# Substitutions in a minibinder against a protease inhibitor I42 family protein

The target is a protease inhibitor I42 family protein from Ferruginibacter.

Target sequence: MPSVTLSVNEKKELRFPGLGTAGYRWKCNLDDETKVKVERQLDDKPMKQNTVGASNDEIFTLTALKKGTVHATFIQYRNWEPESSAIKKMGYTIEIF

Starting binder: MSLDEMVRAMEENLEDAPNIANKFMKEAAREPDRYAGYVIRALSAAERIRKRVANDPKLRAKYGALMLRDIIEDFRALRAEVEERKRRQ

Predicted starting complex, target first:
Amino acid sequence: MPSVTLSVNEKKELRFPGLGTAGYRWKCNLDDETKVKVERQLDDKPMKQNTVGASNDEIFTLTALKKGTVHATFIQYRNWEPESSAIKKMGYTIEIF
Amino acid sequence: MSLDEMVRAMEENLEDAPNIANKFMKEAAREPDRYAGYVIRALSAAERIRKRVANDPKLRAKYGALMLRDIIEDFRALRAEVEERKRRQ
Repeated sequence: MPSVTLSVNEKKELRFPGLGTAGYRWKCNLDDETKVKVERQLDDKPMKQNTVGASNDEIFTLTALKKGTVHATFIQYRNWEPESSAIKKMGYTIEIF
Repeated sequence: MSLDEMVRAMEENLEDAPNIANKFMKEAAREPDRYAGYVIRALSAAERIRKRVANDPKLRAKYGALMLRDIIEDFRALRAEVEERKRRQ
């Protein structure tokens, strides 16, 4: 499992390839939301720079709030389908000093 | 608020319409075949809401661009799924 090491107040960006035009979106599940703040953005490139059917990357910015260990699970799924049907899943261990 | 009331509120395009669009998407996604007709109207209204938010600095500051873009992409994908299901029948 990949790990991310952060100092308190440090930020880290994680980038995931998007499939939003097919209805898929990344979601981050944290086991402790008091230690890490997560913010989602789309890649700021204009849509008309992409070909038809292309999707924007999804960017998650993690901000360390408190010392400790947090597990983050990123899933790519359609929000009208169960999370168990996710087509991709990636986990991170976040160590905060 | 019923789905019909939500889509009518979206079509009025008042200042709270972006929040109503988000609520509508969550309800419609639970039973897409049942609400397909509303999804088409809701997509049309959501695109008009996005234009208003983009052109009004107060609403742009309040909602940002990502909320409406996410919702519109979800509505397009849901509409396509419903249309594909009908072709298979």

All structures and outcomes here are computed predictions, and none has been confirmed by experiment.

## Around target Gly20, Arg78 and Trp80

Round 1. On binder helix 5, Glu73 rests against target Gly20, and Glu81 forms a salt bridge with target Arg78. Say we make E73Q and E81I: gain, loss, or no real change in binding?

Result: A predicted gain, and this becomes the running best. Gln73 stays on Gly20, while Ile81 only grazes Arg78. Binder Asn22 gains hydrogen bonds to target Asn79, and binder Asp74 loses its own. The salt bridge seems dispensable, but neither substitution can be credited alone.

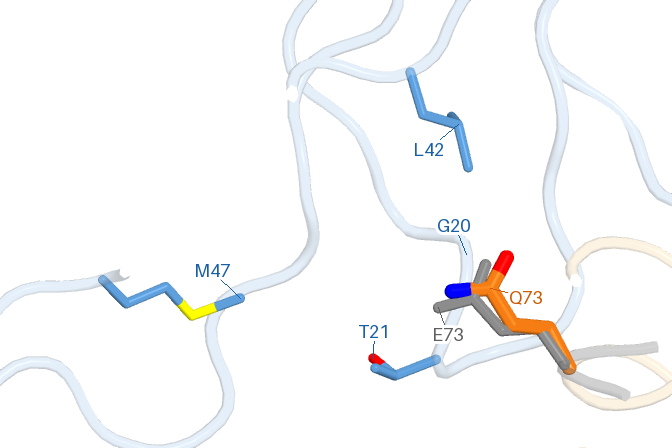
E73Q, with the old side chain gray, the new one orange, and target Gly20, Thr21, Leu42 and Met47 blue. The close-ups each come from a single predicted structure, whose polar contacts are dashed; the text counts only contacts that most of the models share.

Round 2. Binder Met25, on helix 2, lies against target Trp80. Could M25Q weaken the interaction?

Result: Unlikely; it is predicted to strengthen it greatly, and is carried forward. Gln25 still meets Trp80, binder Ala29 and Leu78 settle against that residue, and binder Asp74 regains its hydrogen bond to target Asn79. A polar amide may let both helices sit better around the ring.

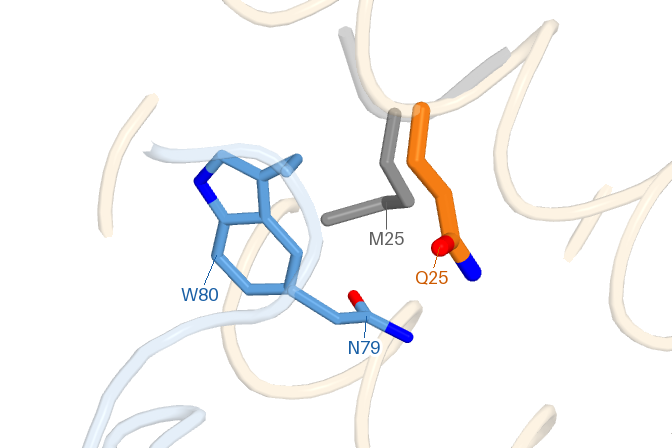
M25Q beside target Asn79 and Trp80.

## The Arg25 and Trp80 contacts and the supporting helices

Round 3. Binder Lys26 touches target Trp80. Binder Asp70 forms salt bridges with target Arg25 and Arg40, plus a backbone hydrogen bond to Arg25. Should K26Q and D70N go into affinity maturation?

Result: No; predicted binding falls sharply, and the binder has no reliable placement. Removing a negative charge beside two arginines is a plausible cause, though K26Q may contribute.

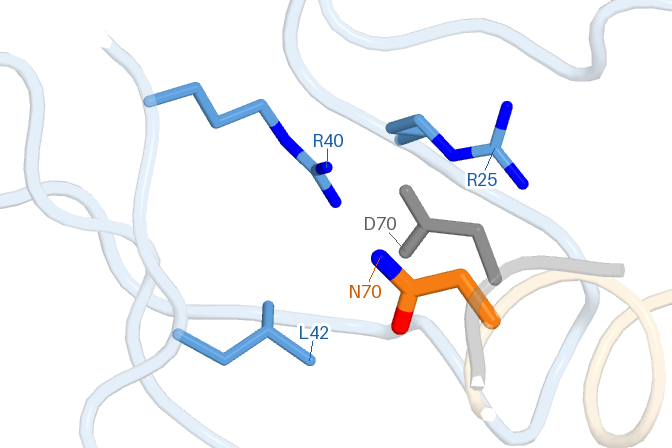
D70N overlaid on the earlier pose, with target Arg25, Arg40 and Leu42.

Round 4. Binder Ala29, on helix 2, sits against target Trp80. Say we introduce A29S: gain, loss, or no real change?

Result: A large predicted loss. Ser29 makes only glancing contact with Trp80, suggesting that a nonpolar methyl group suits this spot better than a hydroxyl.

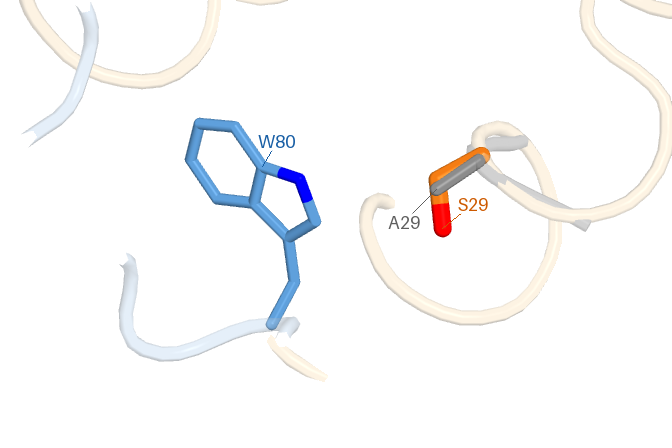
A29S beside target Trp80.

Round 5. Binder Ala9, on helix 1, and Tyr35, on helix 3, have no consistent target contact. Could A9L with Y35Q weaken the interaction?

Result: Yes, it is predicted to weaken it greatly. No dependable binding pose emerges. The contacts do not explain this; the binder's own fold may be disturbed.

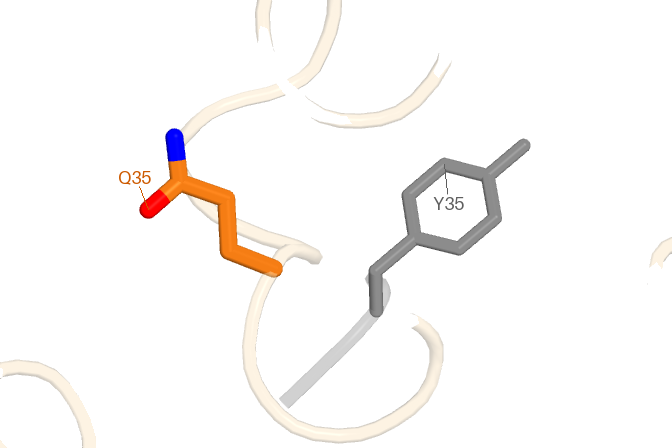
Y35Q overlaid on the earlier pose, with no target residue close enough to draw.

Round 6. Binder Gln25 lies against target Trp80, while Ile81 brushes target Arg78 and Trp80. Should Q25M and I81L be adopted?

Result: No; modelled binding is far weaker. Met25 still touches Trp80, Leu81 has no lasting contact, and binder Leu66 picks up target Arg40. The contacts gained in round 2 disappear, which points to the return of methionine, although I81L is not tested alone.

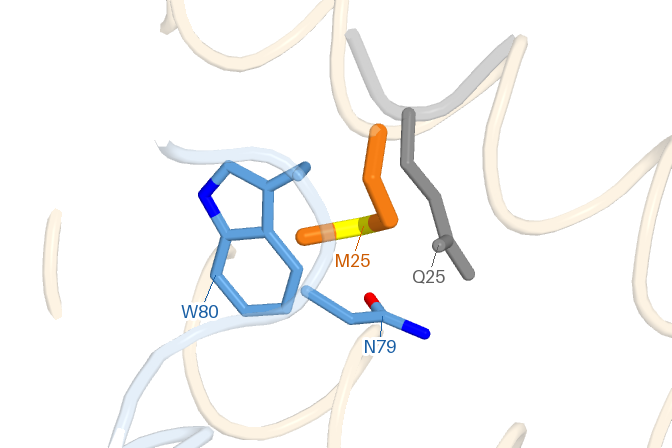
Q25M beside target Asn79 and Trp80.

## Helix 5 along target Leu42 and Ala22

Round 7. Binder Leu66 leans on target Leu42. Say we engineer in L66V: gain, loss, or no real change?

Result: A predicted loss. Val66 gives up Leu42 and only skims target Arg40. Valine is probably too short to maintain the hydrophobic contact.

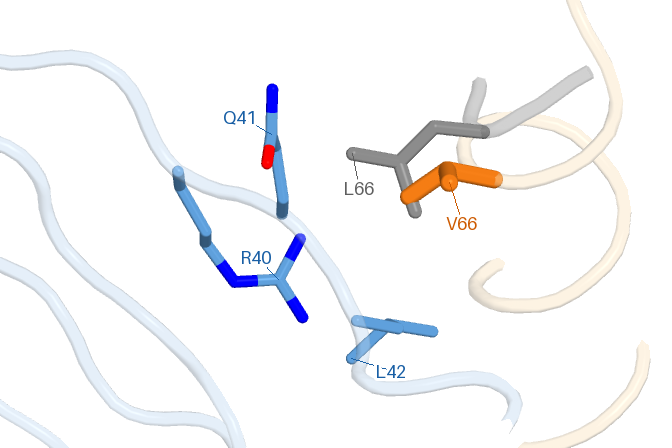
L66V beside target Arg40, Gln41 and Leu42.

Round 8. Binder Arg69 lies along target Leu42 and forms a salt bridge with target Asp44, while binder Gln73 covers target Gly20. Could R69E with Q73F weaken the interaction?

Result: Yes, the prediction is much weaker binding. Phe73 keeps the Gly20 contact, but Glu69 has no stable partner. Repulsion from Asp44 is a likely factor, though the phenylalanine's bulk may also matter.

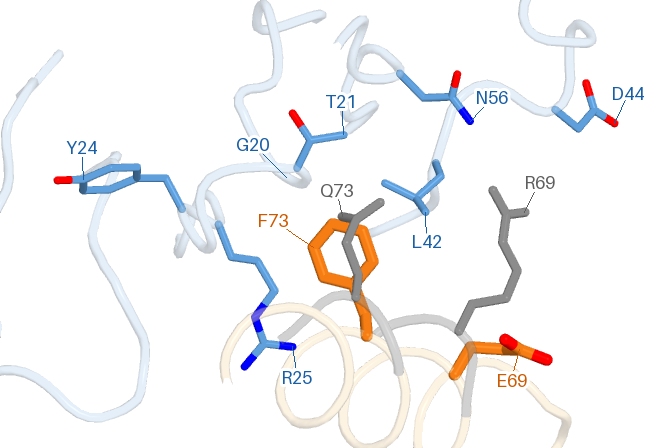
Q73F and R69E, with target residues including Gly20, Leu42, Asp44 and Asn56.

Round 9. Binder Asp70 pairs with target Arg25 and Arg40, and binder Ala77 fits against target Ala22. Should D70W and A77Y go forward?

Result: No; they are predicted to undermine binding severely. The complex has no trustworthy arrangement. Lost salt bridges, crowding by the large rings, or both could be responsible.

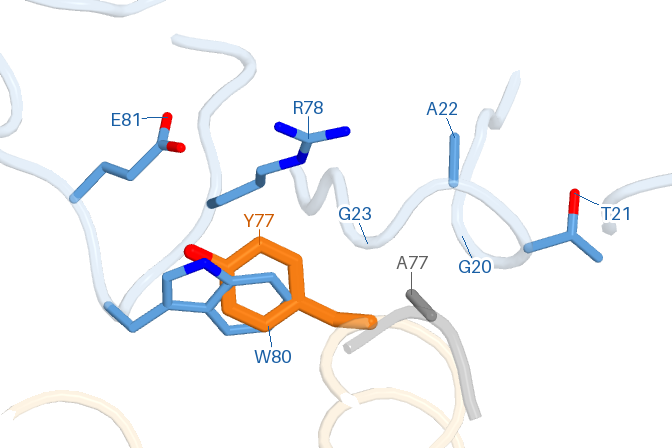
A77Y overlaid on the earlier pose, with target residues including Ala22, Gly23, Arg78 and Trp80.

Round 10. Binder Leu66 contacts target Leu42, and binder Ile81 lightly touches target Arg78 and Trp80. Say we make L66Q and I81D: gain, loss, or no real change?

Result: A large predicted loss, with the binder's position left uncertain. Both substitutions replace hydrophobic side chains with polar ones. Round 7 suggests that the Leu42 contact matters, but the two effects cannot be separated.

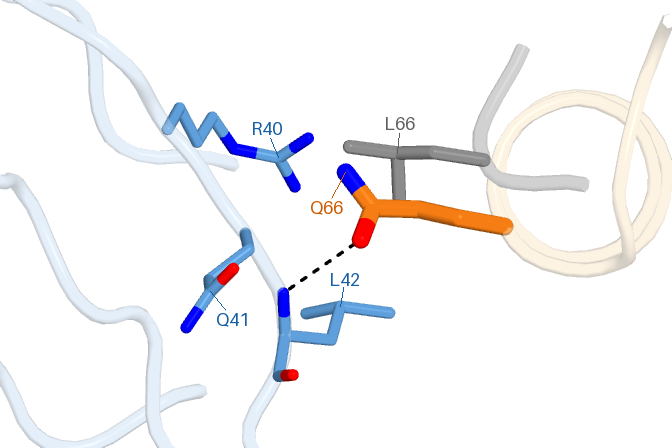
L66Q beside target Arg40, Gln41 and Leu42.

## The network around target Asn79

Round 11. Binder Gln25 rests on target Trp80. Could Q25I weaken the interaction?

Result: Yes, it is expected to weaken it greatly. Ile25 keeps the Trp80 contact and binder Leu66 reaches target Arg40, but binder Asn22 loses its hydrogen bonds to target Asn79. Isoleucine and methionine both touch the ring yet trail glutamine, which seems to support the surrounding hydrogen bonds better.

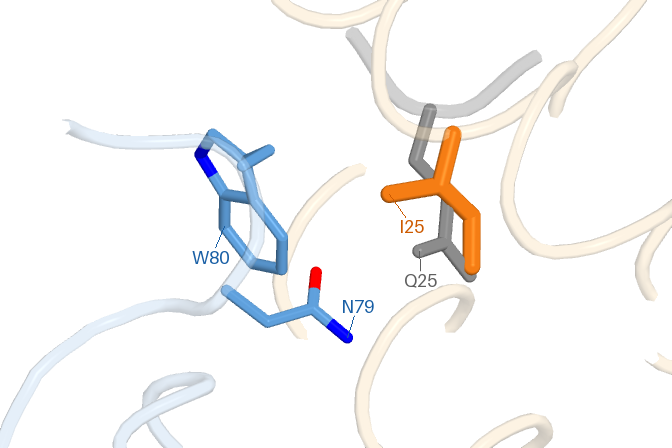
Q25I beside target Asn79 and Trp80.

Round 12. Binder Asp74, on helix 5, has three target partners: a salt bridge to Arg25, a hydrogen bond to Asn79 and contact with Trp80. Should D74Y go into affinity maturation?

Result: No; computed binding drops steeply, and no clear pose is found. Tyrosine lacks the charge and is probably too large for this polar junction.

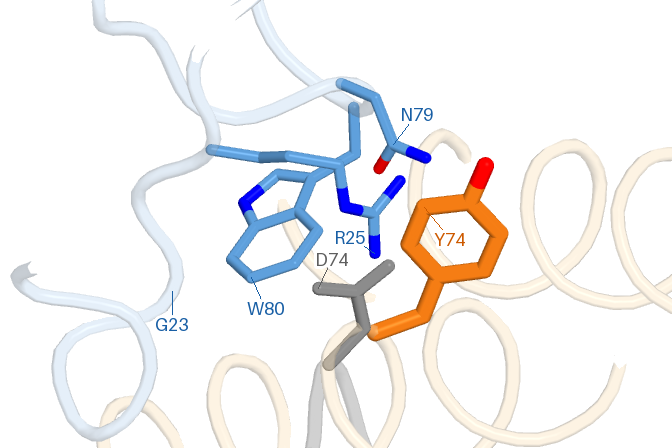
D74Y overlaid on the earlier pose, with target Gly23, Arg25, Asn79 and Trp80.

Round 13. Binder Asn22 hydrogen-bonds to the backbone and side chain of target Asn79, while binder Asp70 engages target Arg25 and Arg40. Say we introduce N22F and D70N: gain, loss, or no real change?

Result: A large predicted loss, without a reliable bound structure. Phenylalanine cannot replace the amide's hydrogen bonds, and asparagine cannot form salt bridges. Either could account for the drop.

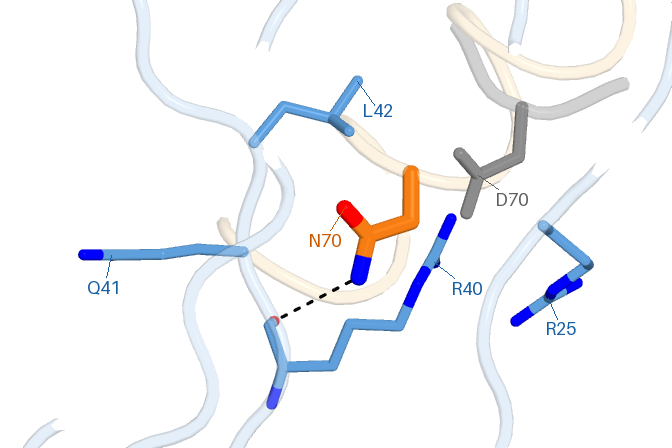
D70N beside target Arg25, Arg40, Gln41 and Leu42.

## Along binder helices 1, 2 and 5

Round 14. Binder Glu12, on helix 1, makes no regular contact with the target. Could E12R weaken the interaction?

Result: Unlikely; predicted binding stays similar, and the running best keeps Glu12. Arg12 finds no steady partner either, which probably explains why the charge reversal is tolerated.

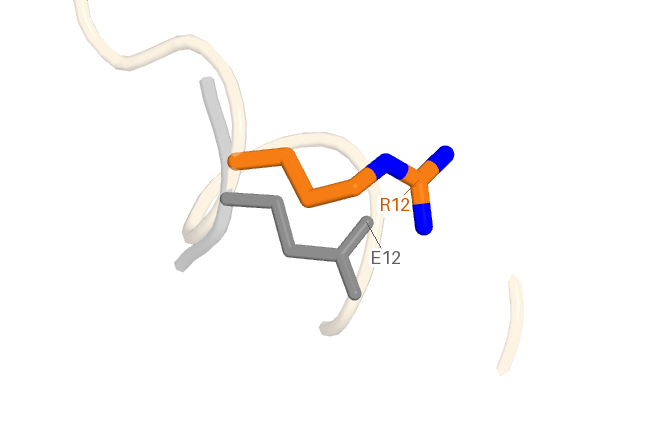
E12R, with no target residue close enough to draw.

Round 15. Binder Lys26, on helix 2, lies against target Trp80. Should K26M be adopted?

Result: Optional; modelled binding is about the same, and Lys26 stays. Met26 also rests on Trp80, so this contact seems to depend on a long side chain more than on charge.

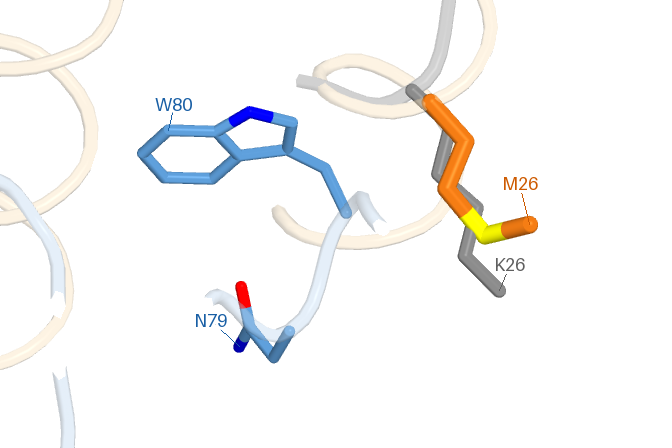
K26M beside target Asn79 and Trp80.

Round 16. Neither binder Ala9, on helix 1, nor Ala65, on helix 5, consistently touches the target. Say we make A9L and A65E: gain, loss, or no real change?

Result: A predicted gain, and both join the running best. Neither new residue steadily engages the target, so contacts do not explain the improvement. Because Leu9 is tolerated here, Y35Q becomes the likelier cause of the loss in round 5.

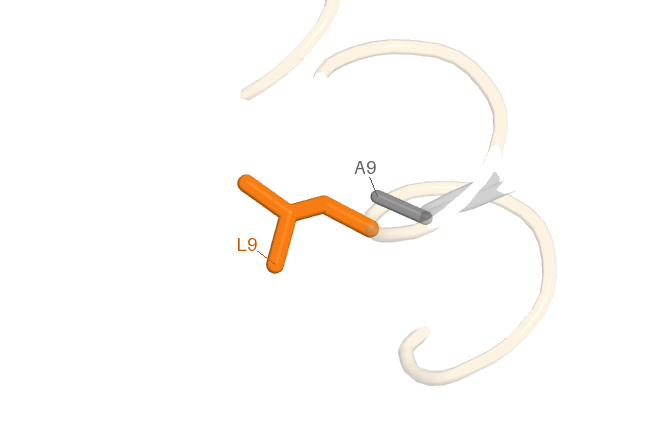
A9L, with no target residue close enough to draw.

## The whole interface

The overall best design carries A9L, M25Q, A65E, E73Q and E81I. It has a confidently modelled interface and is predicted to bind far better than the starting binder.

Final binder: MSLDEMVRLMEENLEDAPNIANKFQKEAAREPDRYAGYVIRALSAAERIRKRVANDPKLRAKYGELMLRDIIQDFRALRAIVEERKRRQ

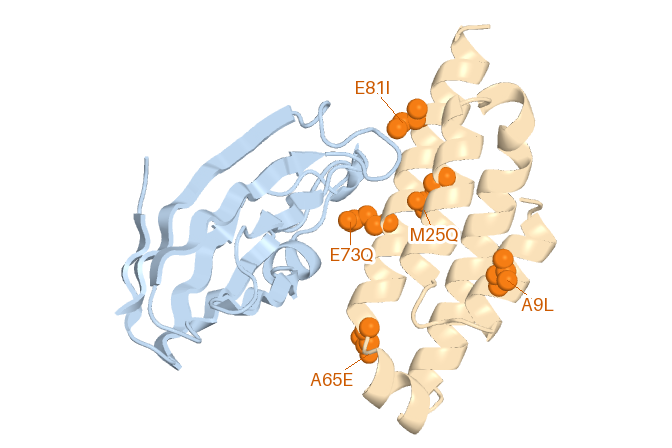
The final complex, with the target pale blue, the binder pale orange and side chains that differ from the start as orange spheres.

The predictions favor a binder that surrounds target Trp80 while hydrogen-bonding to neighbouring Asn79. On binder helix 2, that means amides at Asn22 and Gln25, a long side chain such as lysine or methionine at 26, and small, nonpolar Ala29. Leu78 joins them from helix 5.

Along helix 5, they favor complementary charges: Asp70 facing target Arg25 and Arg40, Asp74 linking target Arg25 and Asn79, and Arg69 facing target Asp44. Hydrophobic Leu66 meets target Leu42, while Gln73 and small Ala77 cover target Gly20 and Ala22. The evidence for binder positions 22, 69, 70, 73 and 77 comes only from paired substitutions, and Leu78 is never varied.

The predictions argue against methionine or isoleucine at binder position 25, serine at 29, shortening Leu66 to valine, and tyrosine at 74. More tentatively, they also discourage removing the charge at 70 or reversing it at 69.